The starting design is a nanobody that sits against a helix and the neighboring strands of its target, a bacterial transposase IS110-like N-terminal domain-containing protein. All structures here are computed, and every change in binding reflects a model's assessment of the interface, not a measurement.

Target sequence: MNYTQNEKIEQVTDSTMVVGVDIGSQIHYARAFDNRGRELTKRIFSFHNDLEGFNSFNLWAETLKTENKKTAVLIGCEPTGHYWFAFVKYVNDHQKRLVMVNPFSVKKIKELDDNSPKKTDSKDPKTIAKLVVDGRYSIPYMPEGIYAEIRDLVYSREPIWII

Starting nanobody: QVQLQESGGGLVQAGGSLRLSCAASGSTDGIYIMGWYRQAPGKEREFVAAITDGRKPGYADSVKGRFTISRDNAKNTVYLQMNSLKPEDTAVYYCAVLREGPRYTSYWGQGTQVTVSS

Folding the sequences together gives this model.
Amino acid sequence: MNYTQNEKIEQVTDSTMVVGVDIGSQIHYARAFDNRGRELTKRIFSFHNDLEGFNSFNLWAETLKTENKKTAVLIGCEPTGHYWFAFVKYVNDHQKRLVMVNPFSVKKIKELDDNSPKKTDSKDPKTIAKLVVDGRYSIPYMPEGIYAEIRDLVYSREPIWII
Amino acid sequence: QVQLQESGGGLVQAGGSLRLSCAASGSTDGIYIMGWYRQAPGKEREFVAAITDGRKPGYADSVKGRFTISRDNAKNTVYLQMNSLKPEDTAVYYCAVLREGPRYTSYWGQGTQVTVSS
């Protein structure tokens, strides 16, 4: 048998903060949970798909991790188009773990949890985090050439470039 | 809108200490997180430390035990006490604030230079 769902569940310990991230073209949305799926935040966090937004996400995540006495962050996202590549690179460069959930599973879980299967942004990060807590994730692969394109998009928004 | 003013940077010999300050002004209601990032020449900006309005700090591994973050909620000011400074701590240090509203909104200072000579 391959690595089991139980083995993936065991990666989410009582010291793990699970963060579900809904990827957008310009703005991403995040919510944080403990290993039992209890939400640790009162409001959805939003951040731009650029370096300033990623630094703000890191500030938010590191602070919540420490505030809730966690030692690790496990980020889950749904791979949607190419917009998540810059975020994945940033997360890896900052020693956080990122895993991906199947878009089909996200759609199915949203339909089961919402009697009115209307799309809302406030539900996608929670659904993603639930899948991660349940061990329903995989390790992302990112083609090497795409990093150069992502770097150009991200760094063009860095404030110091205004020289 | 939140305006941030950093101070306290400078030149110090290795092993020395500096204290950075960052005062927030403007629309300061709902400031949840205050913190510090740094950027060395040719490198990306990296997290250093942050602290919540409940005064619970978080630190990057590279600074734990040497740096202490604190905040004064009445003055909307965050401090970074940097002890046992090393040449690799040389960077521009940026104040960062996360304000709570309908969404979290982040604000960044212009930075203050810290140079640690060997």

Residues are numbered sequentially along each chain, without an antibody numbering scheme. The binder's framework does much of the work along the helix: Y37 lies against target N55, N58 and L59, F47 against target E62, and W108 against target E52, N55 and S56. CDR1 and CDR2 cover the helix's far end, toward target E67. CDR3 reaches across to the strands, with binder L98 touching target F45 and W60, and binder E100 forming a salt bridge to target R43.

Each candidate is made from the best design so far, called the template, and is compared with it. Mutations always refer to the binder.

The first candidate combines I33->N in CDR1 with A50->Y in CDR2, and predicted binding is reduced. In the template, I33 rests on target L59 and T63, while A50 just grazes the same residues. The candidate has no reliably modelled pose, so its contacts are unknown. Asparagine may be too polar for this patch, or tyrosine too large, but the pair cannot separate these possibilities.

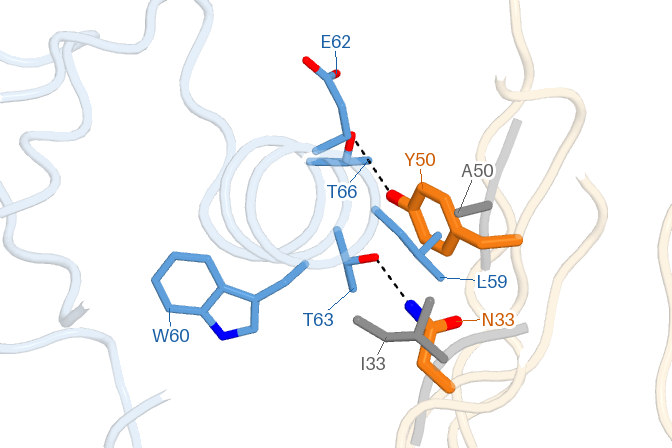
A50->Y and I33->N, with old side chains in gray, new ones in orange, and target L59, W60, E62, T63 and T66 in blue. Here and below, any dashes link polar atoms that lie close in one sampled model; the text counts only contacts that most of the models share.

With G35->K, G58->S and Y104->D together, predicted affinity decreases. Binder Y104 normally lies against target R43 and F45, whereas G58 only brushes target T66 and G35 has no consistent partner. The model cannot place this candidate with confidence. An aspartate near an arginine looks attractive on paper, but it costs an aromatic ring, and either glycine replacement could also be responsible.

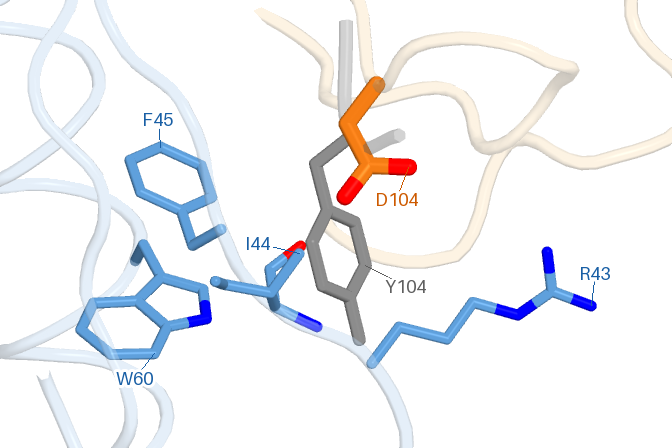
Y104->D laid onto the template's pose, near target R43, I44, F45 and W60.

The single mutation L98->F is expected to give a weaker binder. This CDR3 leucine nestles against target F45 and W60, and with phenylalanine in its place the pose becomes uncertain. Both side chains are hydrophobic, so shape is the likelier problem: a larger, flat ring may not fit where a branched leucine does.

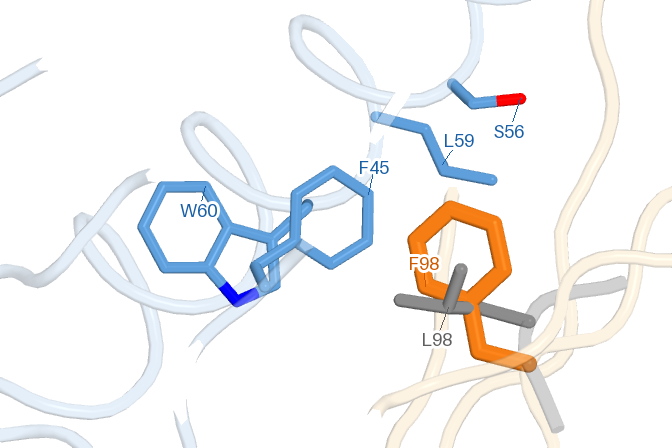
L98->F among target F45, S56, L59 and W60.

Next comes Y32->K in CDR1, for which predicted binding is weaker. The tyrosine leans on target L64 and hydrogen-bonds to target E67. Lysine could in principle pair with that glutamate, but no dependable pose emerges. The ring's broad surface may be worth more here than a complementary charge.

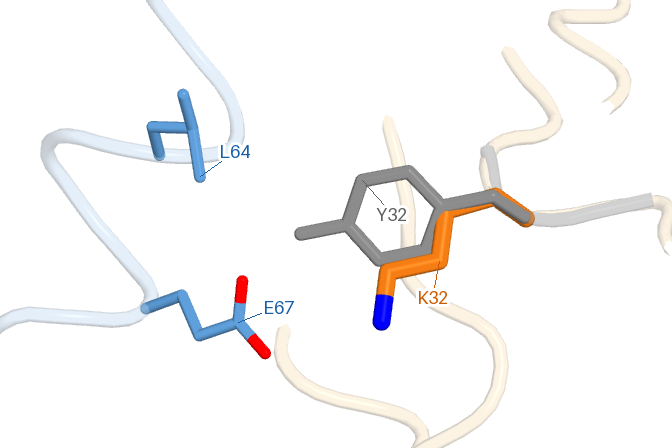
Y32->K beside target L64 and E67.

Pairing P57->A in CDR2 with G101->Q in CDR3 improves predicted binding. The contacts do not explain why. Binder position 57 skims target T66 before and after, while Q101 gives up the glycine's backbone hydrogen bond to target R43 and finds no steady replacement. Binder R103 also loses its packing against target Y29. Replacing proline and glycine alters a loop's preferred shapes, which may matter here. Both mutations enter the template.

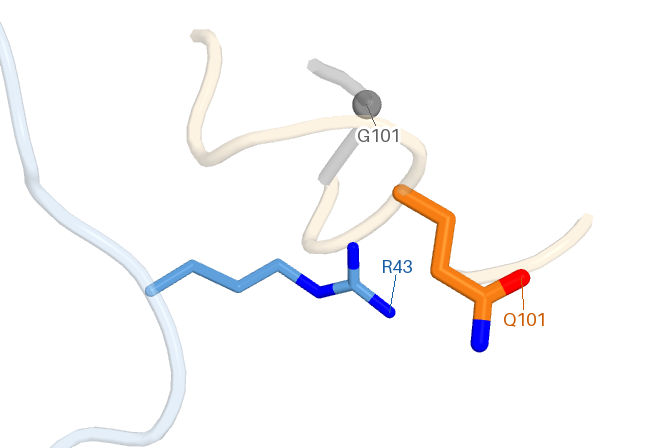
G101->Q shown with target R43.

When S106->K is introduced, predicted affinity decreases sharply. This CDR3 serine fits closely against target S56 and hydrogen-bonds to it, and the lysine version cannot be placed reliably. A long, charged side chain probably has too little room where the binder runs so near the helix.

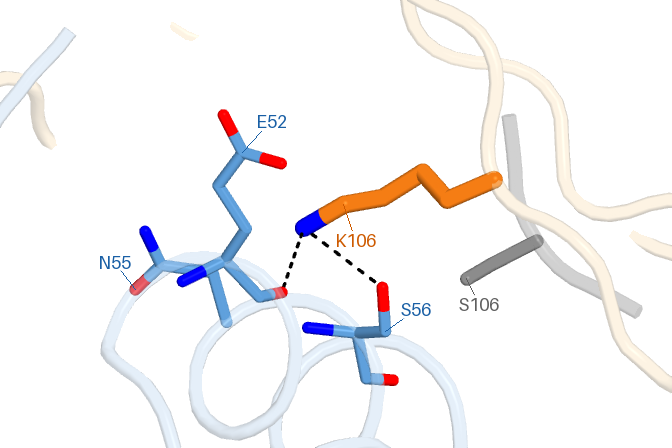
S106->K next to target E52, N55 and S56.

Y104->F removes just a hydroxyl group, and predicted affinity increases greatly. The ring lies against target R43 and F45 in both versions, so the contacts alone do not account for the gain. One reading is that the site suits an aromatic ring but offers the hydroxyl little in return for the water it must shed. F104 is carried forward.

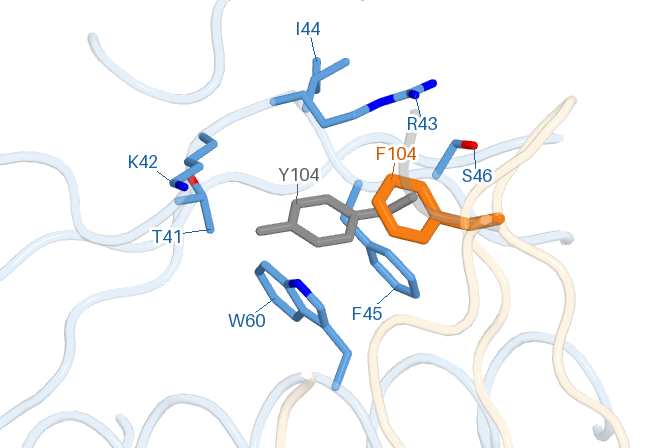
Y104->F with target residues T41 through S46, and W60.

The CDR2 mutations K56->R and Y59->M together make predicted binding stronger. Binder K56 already touches target E67, and arginine keeps that contact while adding a salt bridge. Its guanidinium group is well shaped to meet a carboxylate. Binder position 59 stays at the fringe of target T66 either way. The salt bridge is a plausible cause, though neither mutation is tested alone, and both join the template.

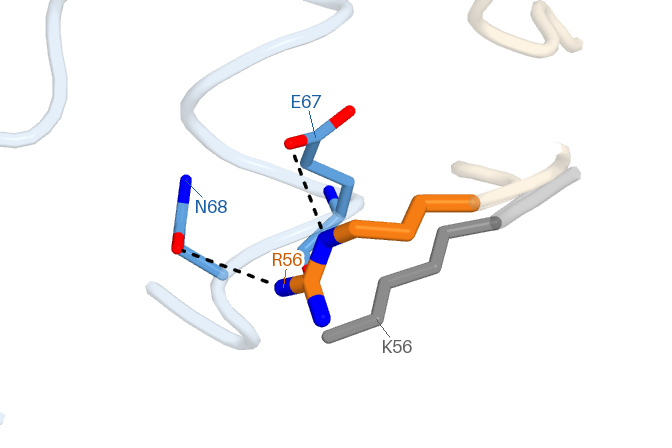
K56->R near target E67 and N68.

With E100->A and R103->Y in CDR3, the modelled interface deteriorates badly. Both original residues look peripheral in this template, with E100 only brushing target R43, and R103 grazing target I27 and H48. Afterward, A100 remains marginal and Y103 has no stable partner. A clearer change lies farther along the loop, where binder S106 loses its backbone hydrogen bond to target E52.

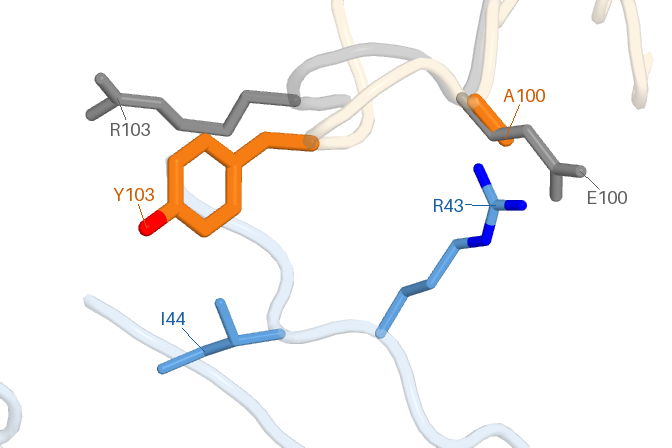
R103->Y and E100->A near target R43 and I44, with the old binder laid onto the new pose.

D53->N and R103->K, both chemically modest mutations, are expected to make a much weaker binder. Binder position 53 has no steady contact in either form, and K103 loses the arginine's light touch on target I27 and H48. The nanobody shifts on the target, and the backbone bond from binder S106 to target E52 disappears again. Keeping a positive charge at 103 is not enough to preserve the pose in this pairing.

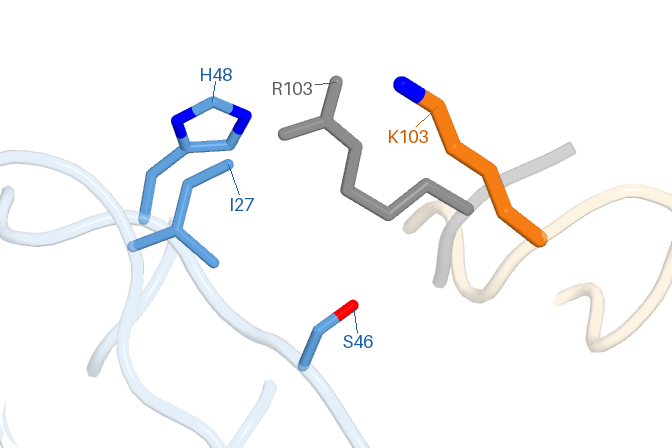
R103->K shown with target I27, S46 and H48.

Another candidate combines T52->F with E100->A and R103->Y, and predicted binding is greatly reduced. Locally, much looks favorable. Binder F52 settles on target T63 and L64, where threonine only skimmed the helix, and Y103 lies against target I27 and H48. A100 stays marginal. Binder Y32 gains contact with target R43, and binder M59 gains a backbone hydrogen bond to target T66. However, binder A96 leaves target L59, and S106 once more loses its backbone bond to target E52. The added contacts apparently fail to make up for what is disturbed.

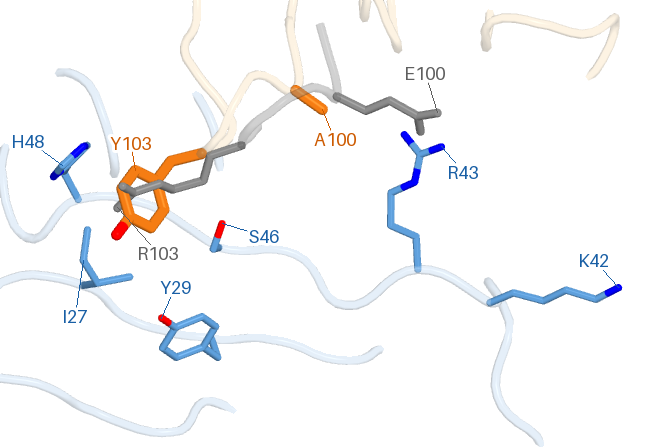
R103->Y and E100->A with target I27, Y29, K42, R43, S46 and H48.

Tested alone, R103->Y makes predicted binding far weaker. The tyrosine lands on target Y29 and S46 instead of I27 and H48, and the pose moves. Binder S106 loses its hydrogen bonds to both target E52 and target S56. This suggests that, in this template, accommodating the ring on the strands pulls CDR3 away from its hold on the helix.

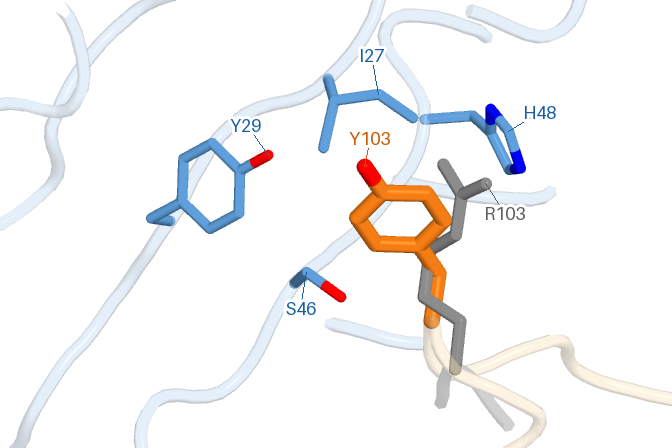
R103->Y among target I27, Y29, S46 and H48.

For D53->E with S106->M, predicted affinity falls steeply. Binder D53 has no regular partner in the template, whereas S106 bonds to target E52 and S56 through its backbone and to S56 through its hydroxyl. No trustworthy pose is found for the candidate. D53->E may contribute, but the result echoes the lysine mutation and fits a need for a small, polar residue at 106.

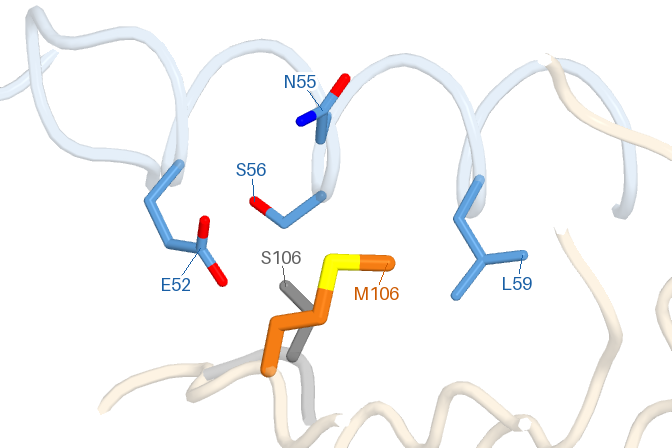
S106->M beside target E52, N55, S56 and L59.

Combining T52->F, G54->D and R103->Y improves the modelled interface. Binder F52 turns a glancing contact into packing on target T63 and L64, Y103 rests on target I27, S46 and H48, and D54, like the glycine before it, has no steady contact. Binder Y32 gains a hydrogen bond to target T41 and contact with target R43, while binder F47 picks up target L59 as A96 lets it go. This time, the backbone bond from S106 to target E52 survives.

The earlier candidate carrying F52 and Y103 differs only in having A100 and G54. Keeping E100, adding D54, or both may therefore let the new rings settle without dislodging CDR3. All three mutations pass into the template.

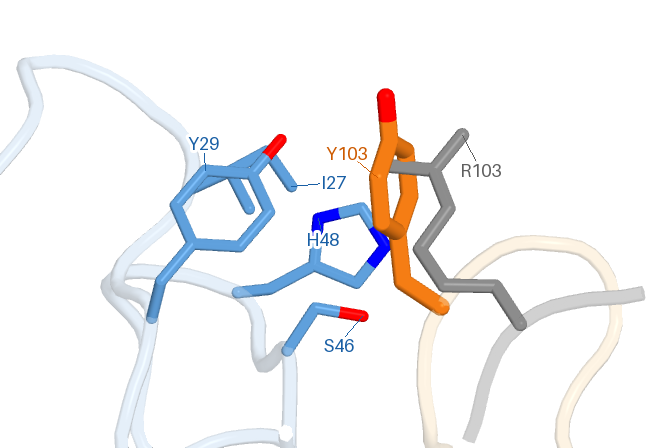
R103->Y shown with target I27, Y29, S46 and H48.

A candidate with D53->E, R56->H and G58->W is expected to be a far weaker binder. In the updated template, binder D53 forms a salt bridge with target R43, R56 forms one with target E67, and G58 lies lightly against target T63, T66 and E67. The candidate's pose is unresolved, and each mutation is suspect. Glutamate changes the reach of the charge, histidine is shorter than arginine and mostly neutral, and tryptophan adds bulk close to the helix.

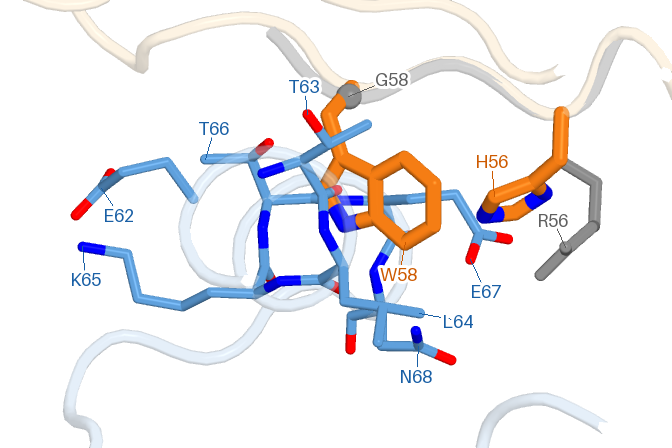
G58->W and R56->H laid onto the template's pose, along target residues E62 through N68.

A50->N together with L98->V greatly reduces predicted binding. Binder N50 keeps the alanine's contact with target T63 and adds hydrogen bonds to it and to the backbone of target L59. V98 still touches target F45, S56 and L59 but no longer reaches W60. Some new contacts appear elsewhere, yet binder Y32 and Y37 lose their hydrogen bonds to target T41 and N58, respectively, and binder I33 loses target T63. Valine may underfill the hydrophobic site, although the asparagine could also be unsettling its neighbors.

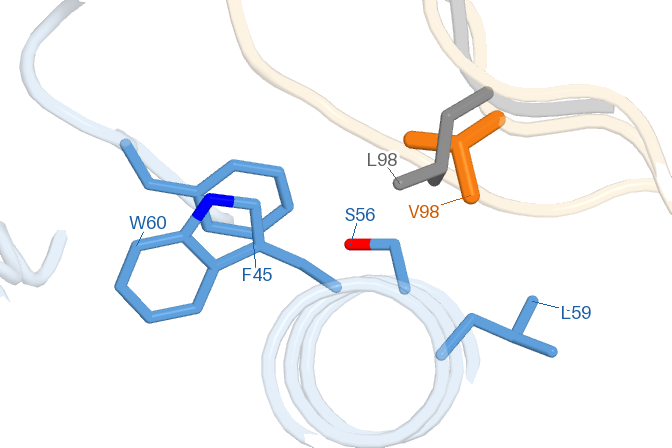
L98->V among target F45, S56, L59 and W60.

With D53->E, G58->Y and L98->Y, the modelled interface deteriorates severely. These mutations alter the salt bridge partner of target R43, the glycine beside the helix, and the leucine seated against target F45, S56, L59 and W60. The model finds no convincing placement. Crowding at binder position 98 would agree with the phenylalanine result, but the other mutations may share the blame.

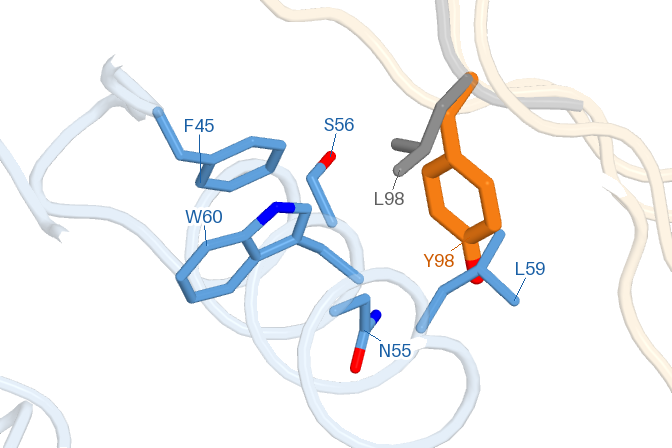
L98->Y laid onto the template's pose, with target F45, N55, S56, L59 and W60.

The best design overall is the template that carries T52->F, G54->D, K56->R, P57->A, Y59->M, G101->Q, R103->Y and Y104->F. Its interface is modelled with confidence, and its predicted binding is far stronger than that of the starting nanobody.

Final sequence: QVQLQESGGGLVQAGGSLRLSCAASGSTDGIYIMGWYRQAPGKEREFVAAIFDDRRAGMADSVKGRFTISRDNAKNTVYLQMNSLKPEDTAVYYCAVLREQPYFTSYWGQGTQVTVSS

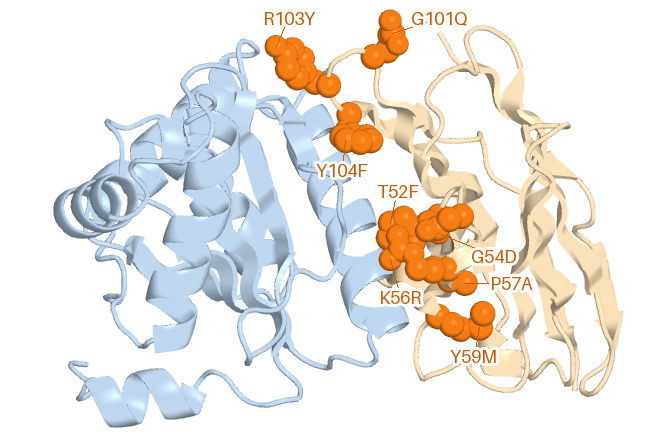
The whole final complex, with the target in pale blue, the binder in pale orange, and side chains that differ from the start as orange spheres.

Against this target, the predictions favor a binder that covers the helix with well-fitted hydrophobic side chains. Binder I33, Y37, F47, A50 and F52 line the stretch from target N58 to T66, while L98 bridges the helix and target F45. Leucine is the preferred residue at 98, since every candidate with a ring or a shorter branch there has weaker predicted binding. On the strands, the model favors phenylalanine over tyrosine at binder 104. It accepts tyrosine at 103 only in the company of F52, D54 and E100, among the combinations tried.

Around that core, the predictions favor complementary charges, with binder D53 and E100 facing target R43 and binder R56 facing target E67. They also favor a small serine at binder 106, hydrogen-bonded to target E52 and S56. They argue against long side chains at 106 and, less certainly because those mutations came in groups, against bulky rings at 50 and 58 or a polar residue at 33. Be wary of any new contact that comes at the cost of the backbone bond between binder S106 and target E52, because every candidate seen to lose it is predicted to bind much more weakly.